# Nanobody design against a BrnT family toxin

The target is the BrnT family toxin from Jiella avicenniae.

Target sequence: MRFEWDDAKASGNFEKHGVAFVDAAQIFAGPILRVRDERNAYGEERFRAVGSVRGLVLVVIFTRRVEAIRIISAWKAGRNDRRRYDQILADRIDR

Starting nanobody (VHH), numbered sequentially along the chain: QVQLVESGGGLVQAGGSLRLSCAASGSTISKYLVGWYRQAPGKQREVVATSLGDGRTKYADSVKGRFTISRDNDKNTVDLQMNNLKPEDTADYYCRAVDNNDLDSEDSYWGQGTQVTVSS

Backbone model:
């Protein structure tokens, strides 16, 4: 799986949120909760993934390319997103 | 679409060891959360151990310290090493795969199961 991003956006995201896109990319190695993000209306579908890296739950906004995931933004998941992610993961394991 | 086949079950005396293997075909096991489950007669199926695919593992309290789950991506397998077996570990053991890329999916893939009997 390949990842790409705009370097200026990556720098801005790190300055604003403290999350590097190289770390955000790592959530895709494990279980993710993915939903379509409604904020893109101009022919490019955006997705919102919630996943974990080294015990930290992140939210990542991305689009799909033919051979890559393009990362748009990423931040630490808030309490509600973290709780929902943990609960869904536990439910899938128990089911 | 992945197919799973368990092997390694059998009869073992209490205190003994057994290694179960879950062999995957049709897809690479690296794309999946994989768990071992067991069902004793008259009981509900329960999770025993889970490999999340990102290096994390989880265990039921009843098997911690005795059972170890491991992946071998080259062999496309997920194994369960069971040590210090007890009669209460007697059950049918199943492996199950869930696509890591879609936790909300209702889809999962099950093996046919392998029987473990632990005698006293």
């Amino acid at each position: 799986m390949r990842f790409e991003w705009d370097d200026a956006k990556a720098s801005g995201n790190f300055e604003k949120h403290g999350v590097a896109f190289v770390d955000a990319a790592q959530i895709f190695a494990g279980p993710i909760l993915r939903v379509r993000d409604e904020r893109n209306a101009y022919g490019e579908e955006r997705f919102r993934a919630v996943g974990s890296v080294r015990g930290l739950v992140l939210v990542v906004i991305f689009t799909r390319r033919v051979e890559a995931i393009r990362i748009i933004s990423a931040w630490k998941a808030g309490r509600n997103d973290r709780r929902r992610y943990d609960q869904i993961l536990a439910d899938r394991i128990d089911r | 679409q992945v197919q799973l086949v368990e092997s390694g079950g059998g009869l073992v005396q209490a205190g003994g060891s057994l290694r179960l293997s879950c062999a995957a075909s049709g897809s690479t096991i690296s794309k999946y959360l994989v768990g071992w489950y067991r069902q004793a007669p008259g009981k509900q199926r329960e999770v025993v151990a889970t490999s999340l695919g990102d290096g994390r593992t989880k265990y039921a309290d009843s098997v911690k310290g005795r059972f170890t789950i491991s992946r071998d991506n080259d062999k496309n397998t997920v194994d369960l090493q069971m040590n210090n077996l007890k009669p209460e570990d007697t059950a049918d053991y199943y492996c199950r795969a869930v696509d890591n890329n879609d936790l909300d999916s209702e889809d999962s893939y099950w093996g046919q199961g392998t029987q473990v009997t632990v005698s006293s």

All structures and effects on binding described here are computed, and none has been tested experimentally.

Trial 1. The binder receives Gly53→Asn in CDR2, with Val98→Ile and Asp102→Tyr in CDR3. Val98 rests against target Arg92, while Gly53 and Asp102 only graze target Ala29 and Ile32, respectively. The read on these mutations: probably a large loss in affinity against the reference, meaning the best design so far, here the starting one. The variant has no reliable bound position, and no single mutation can be blamed. All three are dropped.

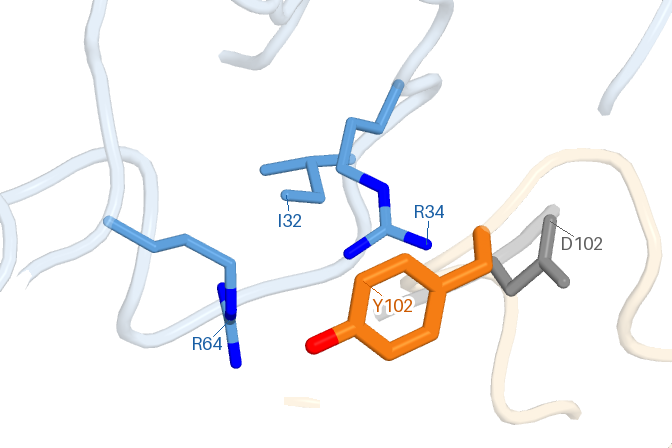
Binder Asp102→Tyr, with the old side chain in gray, the new one in orange, and target Ile32, Arg34 and Arg64 in blue. These views use one predicted model apiece and draw its polar contacts as dashes; the text goes by what most predictions agree on, which may be fewer bonds.

Trial 2. Leu33→Ile changes a binder CDR1 residue that lies against target Ile93. The mutation is predicted to weaken binding. The isoleucine meets target Pro31 instead, and binder Arg96 gains a hydrogen bond to the backbone of target Arg95. Branching closer to the backbone may fit less well here, though the contacts do not clearly explain the loss. The reference stands.

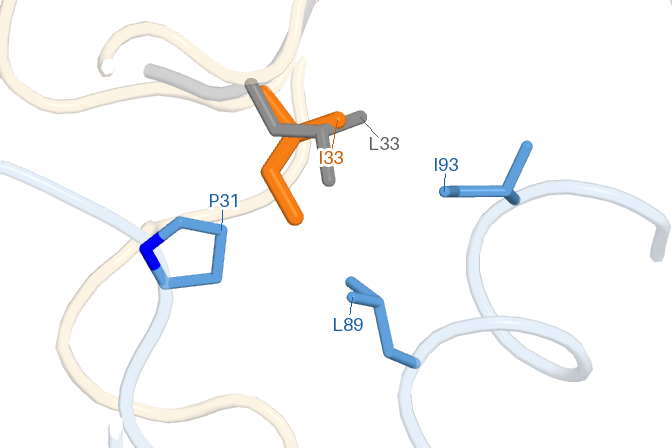
Binder Leu33→Ile beside target Pro31, Leu89 and Ile93.

Trial 3. Asp104→Tyr and Asp107→Gln remove two negative charges from CDR3. Asp104 contacts target Leu33, and the backbone of Asp107 hydrogen-bonds to target Arg92. Under this variant, interaction with the target is expected to be strongly disfavoured. No dependable complex emerges, so the effects of added bulk and lost charge cannot be separated. Neither mutation is kept.

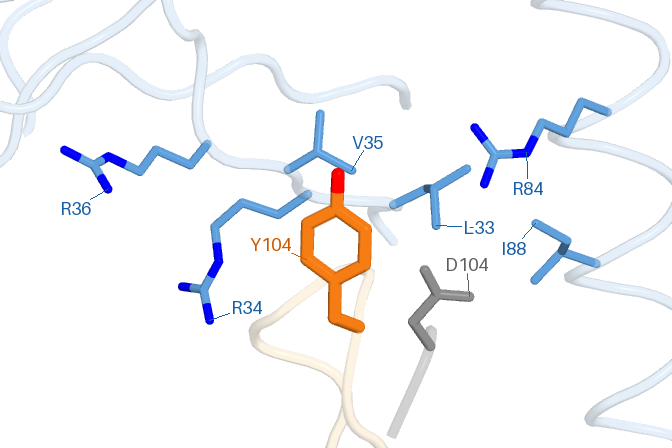
Binder Asp104→Tyr, laid onto the reference pose, near target Leu33, Val35, Arg84 and Ile88.

Trial 4. CDR3 receives Leu103→Tyr, Ser105→Ala and Asp107→Glu. Leu103 nestles among target Pro31, Ile32, Leu33, Tyr85 and Leu89, and all three binder residues hydrogen-bond through their backbones to target Arg92. The short version: likely much worse binding. The variant cannot be placed with confidence. Tyrosine may be too large for the leucine's hydrophobic niche, although it is not tested alone. The reference is unchanged.

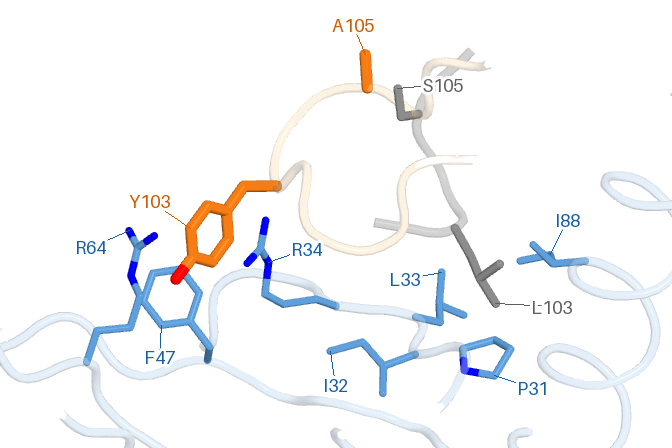
Binder Leu103→Tyr and Ser105→Ala, laid onto the reference pose, near target Pro31, Ile32, Leu33 and Ile88.

Trial 5. Leu33→Ile in CDR1 is combined with Asn100→Gln and Asp104→Leu in CDR3. Binder Leu33 touches target Ile93, and binder Asp104 touches target Leu33. Asn100 lies along target Gly30 and Pro31 and pairs backbones with target Ile32. The read on this combination: probably a gain in affinity.

Gln100 keeps those contacts and adds a hydrogen bond to the backbone of target Ala29. Leu104 spans target Leu33 and Ile88, and Ile33 again shifts to target Pro31. Elsewhere in the binder, Asp54 pairs backbones with target Ala29, Asn101 meets target Ile32, and Val47 leaves target Ile93. Glutamine's longer reach and leucine's match to a nonpolar patch are both plausible reasons, but neither is isolated. All three mutations enter the reference.

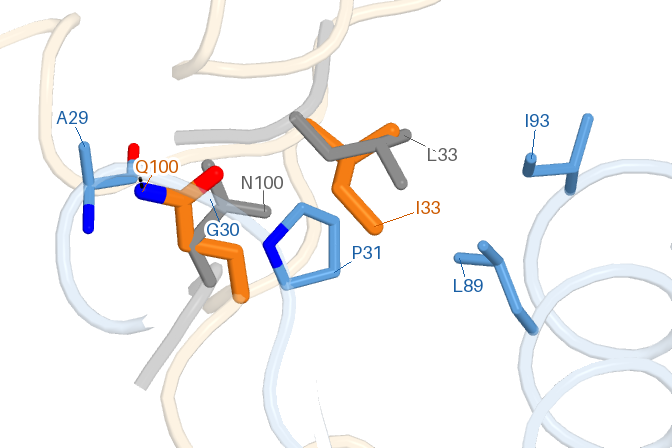
Binder Asn100→Gln and Leu33→Ile with target Ala29, Gly30, Pro31, Leu89 and Ile93.

Trial 6. Asp54→Thr alters the CDR2 residue that pairs backbones with target Ala29 and rests on target Gly30. The mutation is predicted to weaken binding greatly. Thr54 only brushes those residues, and new framework contacts, Tyr37 with target Arg95 and a salt bridge from Lys58 to target Asp94, do not compensate. Aspartate's shape or charge may help seat CDR2 against this target loop. Asp54 stays.

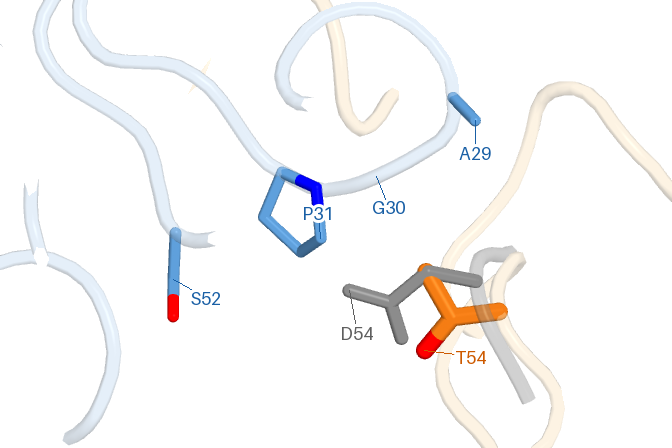
Binder Asp54→Thr beside target Ala29, Gly30, Pro31 and Ser52.

Trial 7. Arg56→Pro in CDR2 accompanies Asn101→Ser and Glu106→Arg in CDR3. Asn101 contacts target Ile32, whereas Arg56 only skims target Pro31, Ser52 and Tyr85, and Glu106 skims target Arg92. Under this variant, interaction is expected to be disfavoured. Pro56 makes no steady contact, Ser101 and Arg106 make only faint ones, and binder Asp54 loses its hold on target Ala29 and Gly30. That loosening may outweigh the gains, which include a salt bridge from binder Asp102 to target Arg34. The mutations are dropped.

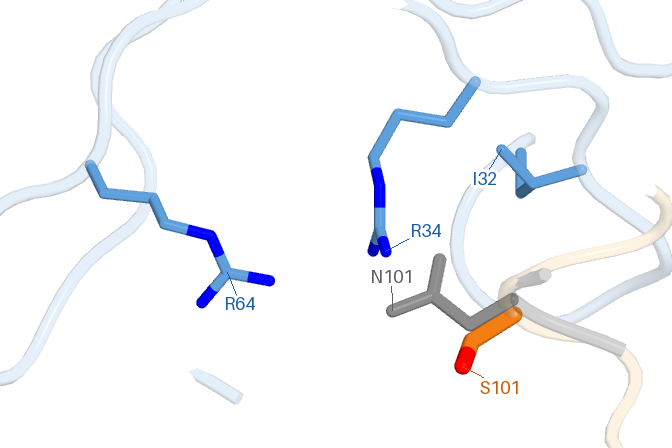
Binder Asn101→Ser with target Ile32, Arg34 and Arg64.

Trial 8. Asp54→Gly in CDR2 joins Arg96→Pro and Leu103→Val in CDR3. Asp54 contacts target Ala29 and Gly30, Arg96 hydrogen-bonds to the backbones of target Arg92 and Arg95, and Leu103 sits against target Pro31, Ile32 and Leu89. The short version: likely far worse binding. No trustworthy pose results. Proline cannot supply arginine's hydrogen bonds and the other two mutations shorten contacting residues, so any of them could contribute. None is kept.

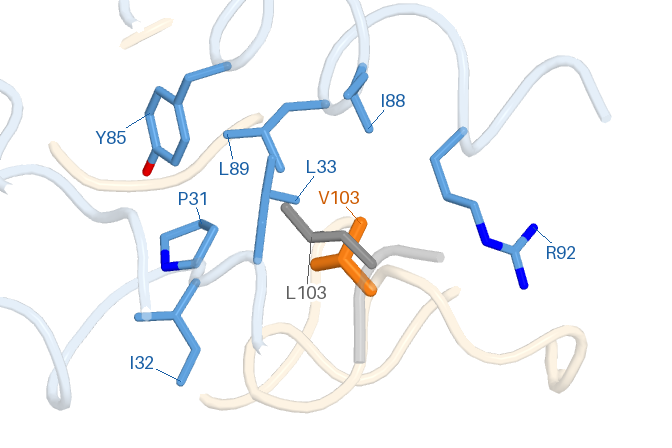
Binder Leu103→Val among target Pro31, Ile32, Leu33, Tyr85, Ile88, Leu89 and Arg92.

Trial 9. Ile33→Glu, Arg56→Ser and Asp102→Ala change one residue in each CDR. Ile33 leans on target Pro31, while Arg56 and Asp102 have only marginal contacts. The read on this set: probably a large loss in affinity. The model finds no convincing bound arrangement. A charge beside the nonpolar target Pro31 is a possible cause, though the other mutations cannot be cleared. The reference stands.

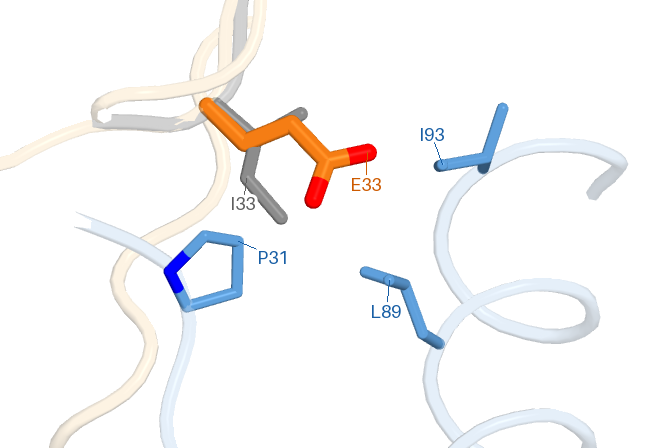
Binder Ile33→Glu, laid onto the reference pose, near target Pro31, Leu89 and Ile93.

Trial 10. Asp54→Ser changes the CDR2 contact with target Ala29 and Gly30. The mutation weakens predicted binding by a wide margin. Ser54 keeps the backbone hydrogen bond to Ala29 but no longer lies against Gly30, so that bond alone seems insufficient. Serine and threonine both give up the carboxylate and the close fit to Gly30, and either feature may matter. Asp54 is retained.

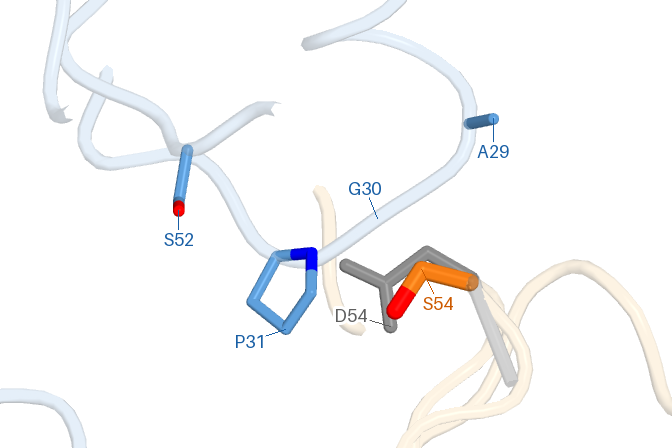
Binder Asp54→Ser beside target Ala29, Gly30, Pro31 and Ser52.

Trial 11. Val98→Ala trims a CDR3 side chain that rests on target Arg92. Under this variant, interaction is expected to be essentially unaffected. Alanine still reaches Arg92, which may explain the tolerance. Binder Leu103 picks up target Leu33 and Tyr85, while binder Asn101 loses target Ile32. The reference keeps valine.

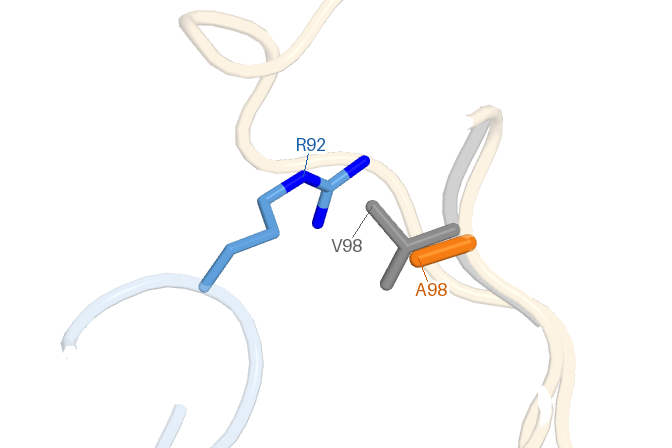
Binder Val98→Ala beside target Arg92.

Trial 12. Val98→Ile adds one carbon to the same side chain against target Arg92. The short version: likely better binding. Ile98 keeps that contact, and binder Arg96 gains a hydrogen bond to the backbone of target Ile93. Since alanine and valine perform alike, size alone is a poor explanation, and isoleucine may instead settle its neighbours more favourably. The result also points to the other two mutations in trial 1, although the background differs. Ile98 enters the reference.

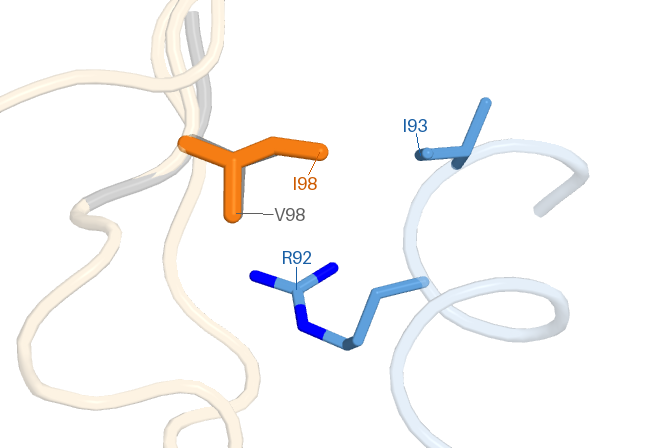
Binder Val98→Ile beside target Arg92 and Ile93.

Trial 13. Gly53→Asp in CDR2 comes with Ile98→Gln and Ser105→Gln in CDR3. Gly53 grazes target Ala29, Ile98 lies against target Arg92, and the backbone of Ser105 hydrogen-bonds to that same arginine. The read on these mutations: probably a large drop in affinity. With no reliable complex, the cause stays open. Both this variant and that of trial 1 replace Gly53, whose flexibility may matter, but neither isolates it. All three are discarded.

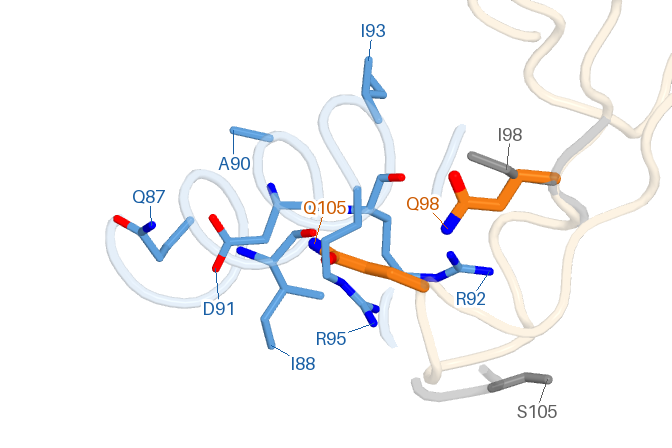
Binder Ser105→Gln and Ile98→Gln, laid onto the reference pose, near target Ile88, Asp91, Arg92, Ile93 and Arg95.

Trial 14. CDR3 receives Asn101→Trp and Glu106→Asp. In the reference, Asn101 touches target Ile32 and Glu106 forms a salt bridge with target Arg95. The pair is predicted to strengthen binding. Trp101 spreads across target Met1, Phe28, Ile32 and Ile69, hydrogen-bonds to the Phe28 backbone, and bonds through its own backbone to target Arg34. Asp106 preserves the salt bridge and adds a backbone hydrogen bond to target Arg92. An indole ring covering this hydrophobic patch is a plausible reason, though the credit cannot be divided. Both mutations enter the reference.

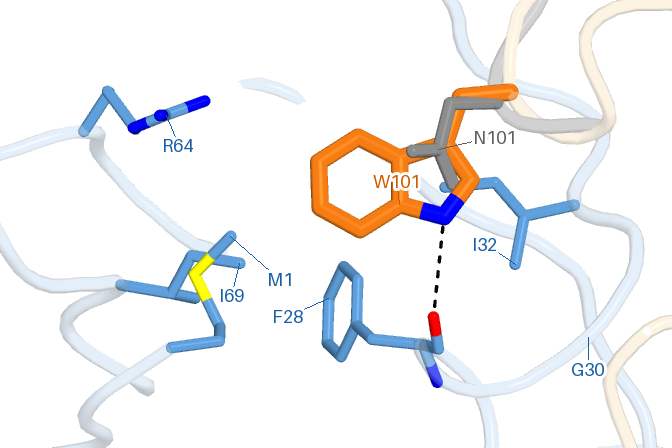
Binder Asn101→Trp with target Met1, Phe28, Gly30, Ile32, Arg64 and Ile69.

Trial 15. Thr50→Arg puts a long, charged side chain at a CDR2 position touching target Ile93. Under this variant, interaction is expected to be disfavoured. Arg50 keeps the contact, hydrogen-bonds to the Ile93 backbone and forms a salt bridge with target Asp94, as does binder Lys58. However, binder Arg96 loses its bond to target Ile93, and binder Asp106 loses its bonds to target Arg92 and Arg95. The new interactions may be worth less than those displaced. Thr50 stays.

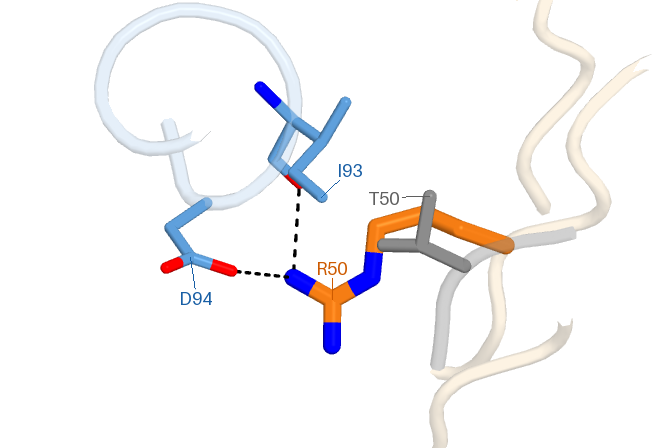
Binder Thr50→Arg beside target Ile93 and Asp94.

Trial 16. Leu104→Met and Asp107→Glu lengthen two CDR3 side chains. Leu104 covers target Leu33 and Ile88, and the Asp107 backbone bonds to target Arg92. The short version: likely no change in binding. The new residues make the same contacts, probably because methionine is also hydrophobic and glutamate offers the same backbone and charge. Neither is carried forward.

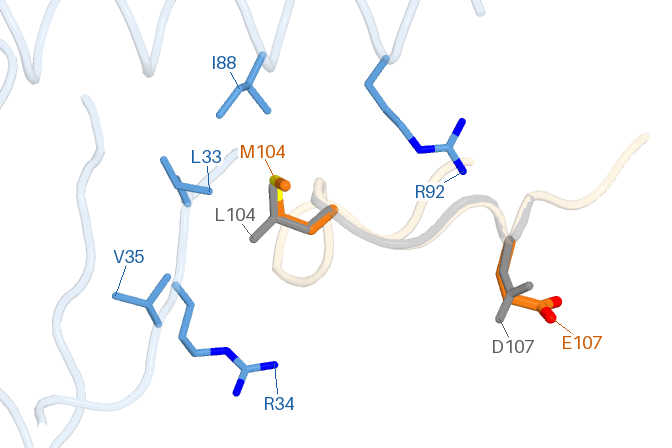
Binder Leu104→Met and Asp107→Glu with target Leu33, Arg34, Val35, Ile88 and Arg92.

Trial 17. Ser108→Gln changes a CDR3 residue that scarcely reaches target Arg92. The read on this mutation: probably no real difference in affinity. Gln108 remains just as peripheral, which may explain the result. Binder Ile98 gains contact with target Ile93, while binder Asp106 loses its backbone bond to target Arg92. The reference stands.

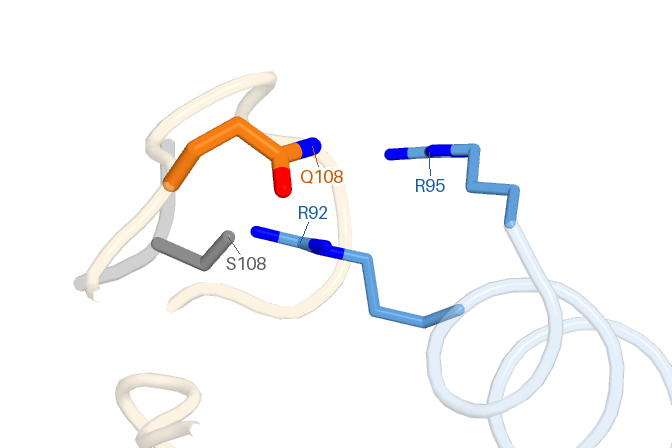
Binder Ser108→Gln near target Arg92 and Arg95.

Trial 18. Ile33→Met replaces the CDR1 side chain that leans on target Pro31. The mutation leaves predicted binding about the same. Met33 reaches target Pro31, Leu89 and Ile93, and binder Lys58 also meets Ile93, but binder Asp106 loses its backbone bond to target Arg92. That loss, or the cost of ordering a flexible methionine, may offset the wider contact. Ile33 stays.

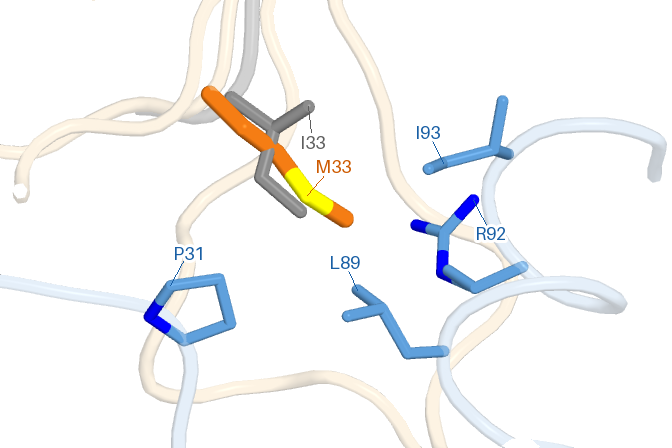
Binder Ile33→Met with target Pro31, Leu89, Arg92 and Ile93.

The best design overall is the reference from trial 14, which is predicted to bind far better than the starting nanobody and has a confidently modelled interface. It carries Leu33→Ile, Val98→Ile, Asn100→Gln, Asn101→Trp, Asp104→Leu and Glu106→Asp.

Final sequence: QVQLVESGGGLVQAGGSLRLSCAASGSTISKYIVGWYRQAPGKQREVVATSLGDGRTKYADSVKGRFTISRDNDKNTVDLQMNNLKPEDTADYYCRAIDQWDLLSDDSYWGQGTQVTVSS

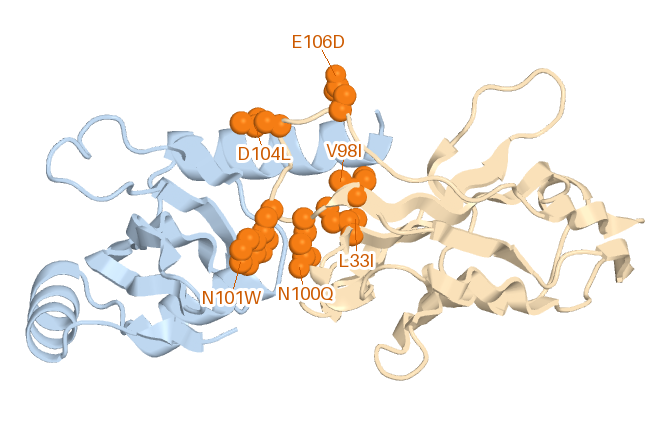
The final complex, with the target in pale blue, the binder in pale orange and the side chains that differ from the start as orange spheres.

The predictions favour a binder that holds both the target loop around Gly30 to Ile32 and the helix bearing Ile88, Leu89, Arg92 and Ile93, mainly through CDR3. The favoured hydrophobic set is Trp101 over target Met1, Phe28, Ile32 and Ile69, Leu103 between loop and helix, leucine or methionine at 104 against target Leu33 and Ile88, and Ile98 along target Arg92. Binder position 33 suits a nonpolar side chain, with isoleucine and methionine performing alike.

For polar contacts, the predictions favour binder Asp54 and Gln100 at target Ala29 and Gly30, and binder Arg96 bonding to the backbone at the helix end. The backbone of binder residues 105 to 107 engages target Arg92, and an acidic residue at 106 pairs with target Arg95. Support for Gln100, Trp101, Leu104 and Asp106 comes from combined mutations only.

The clearest things to avoid in the binder are serine or threonine at 54 and arginine at 50, whose added salt bridge comes with weaker predicted binding. Replacing Gly53, Arg96 or Leu103, or placing a charge at 33, also looks risky, although each occurs only alongside other mutations.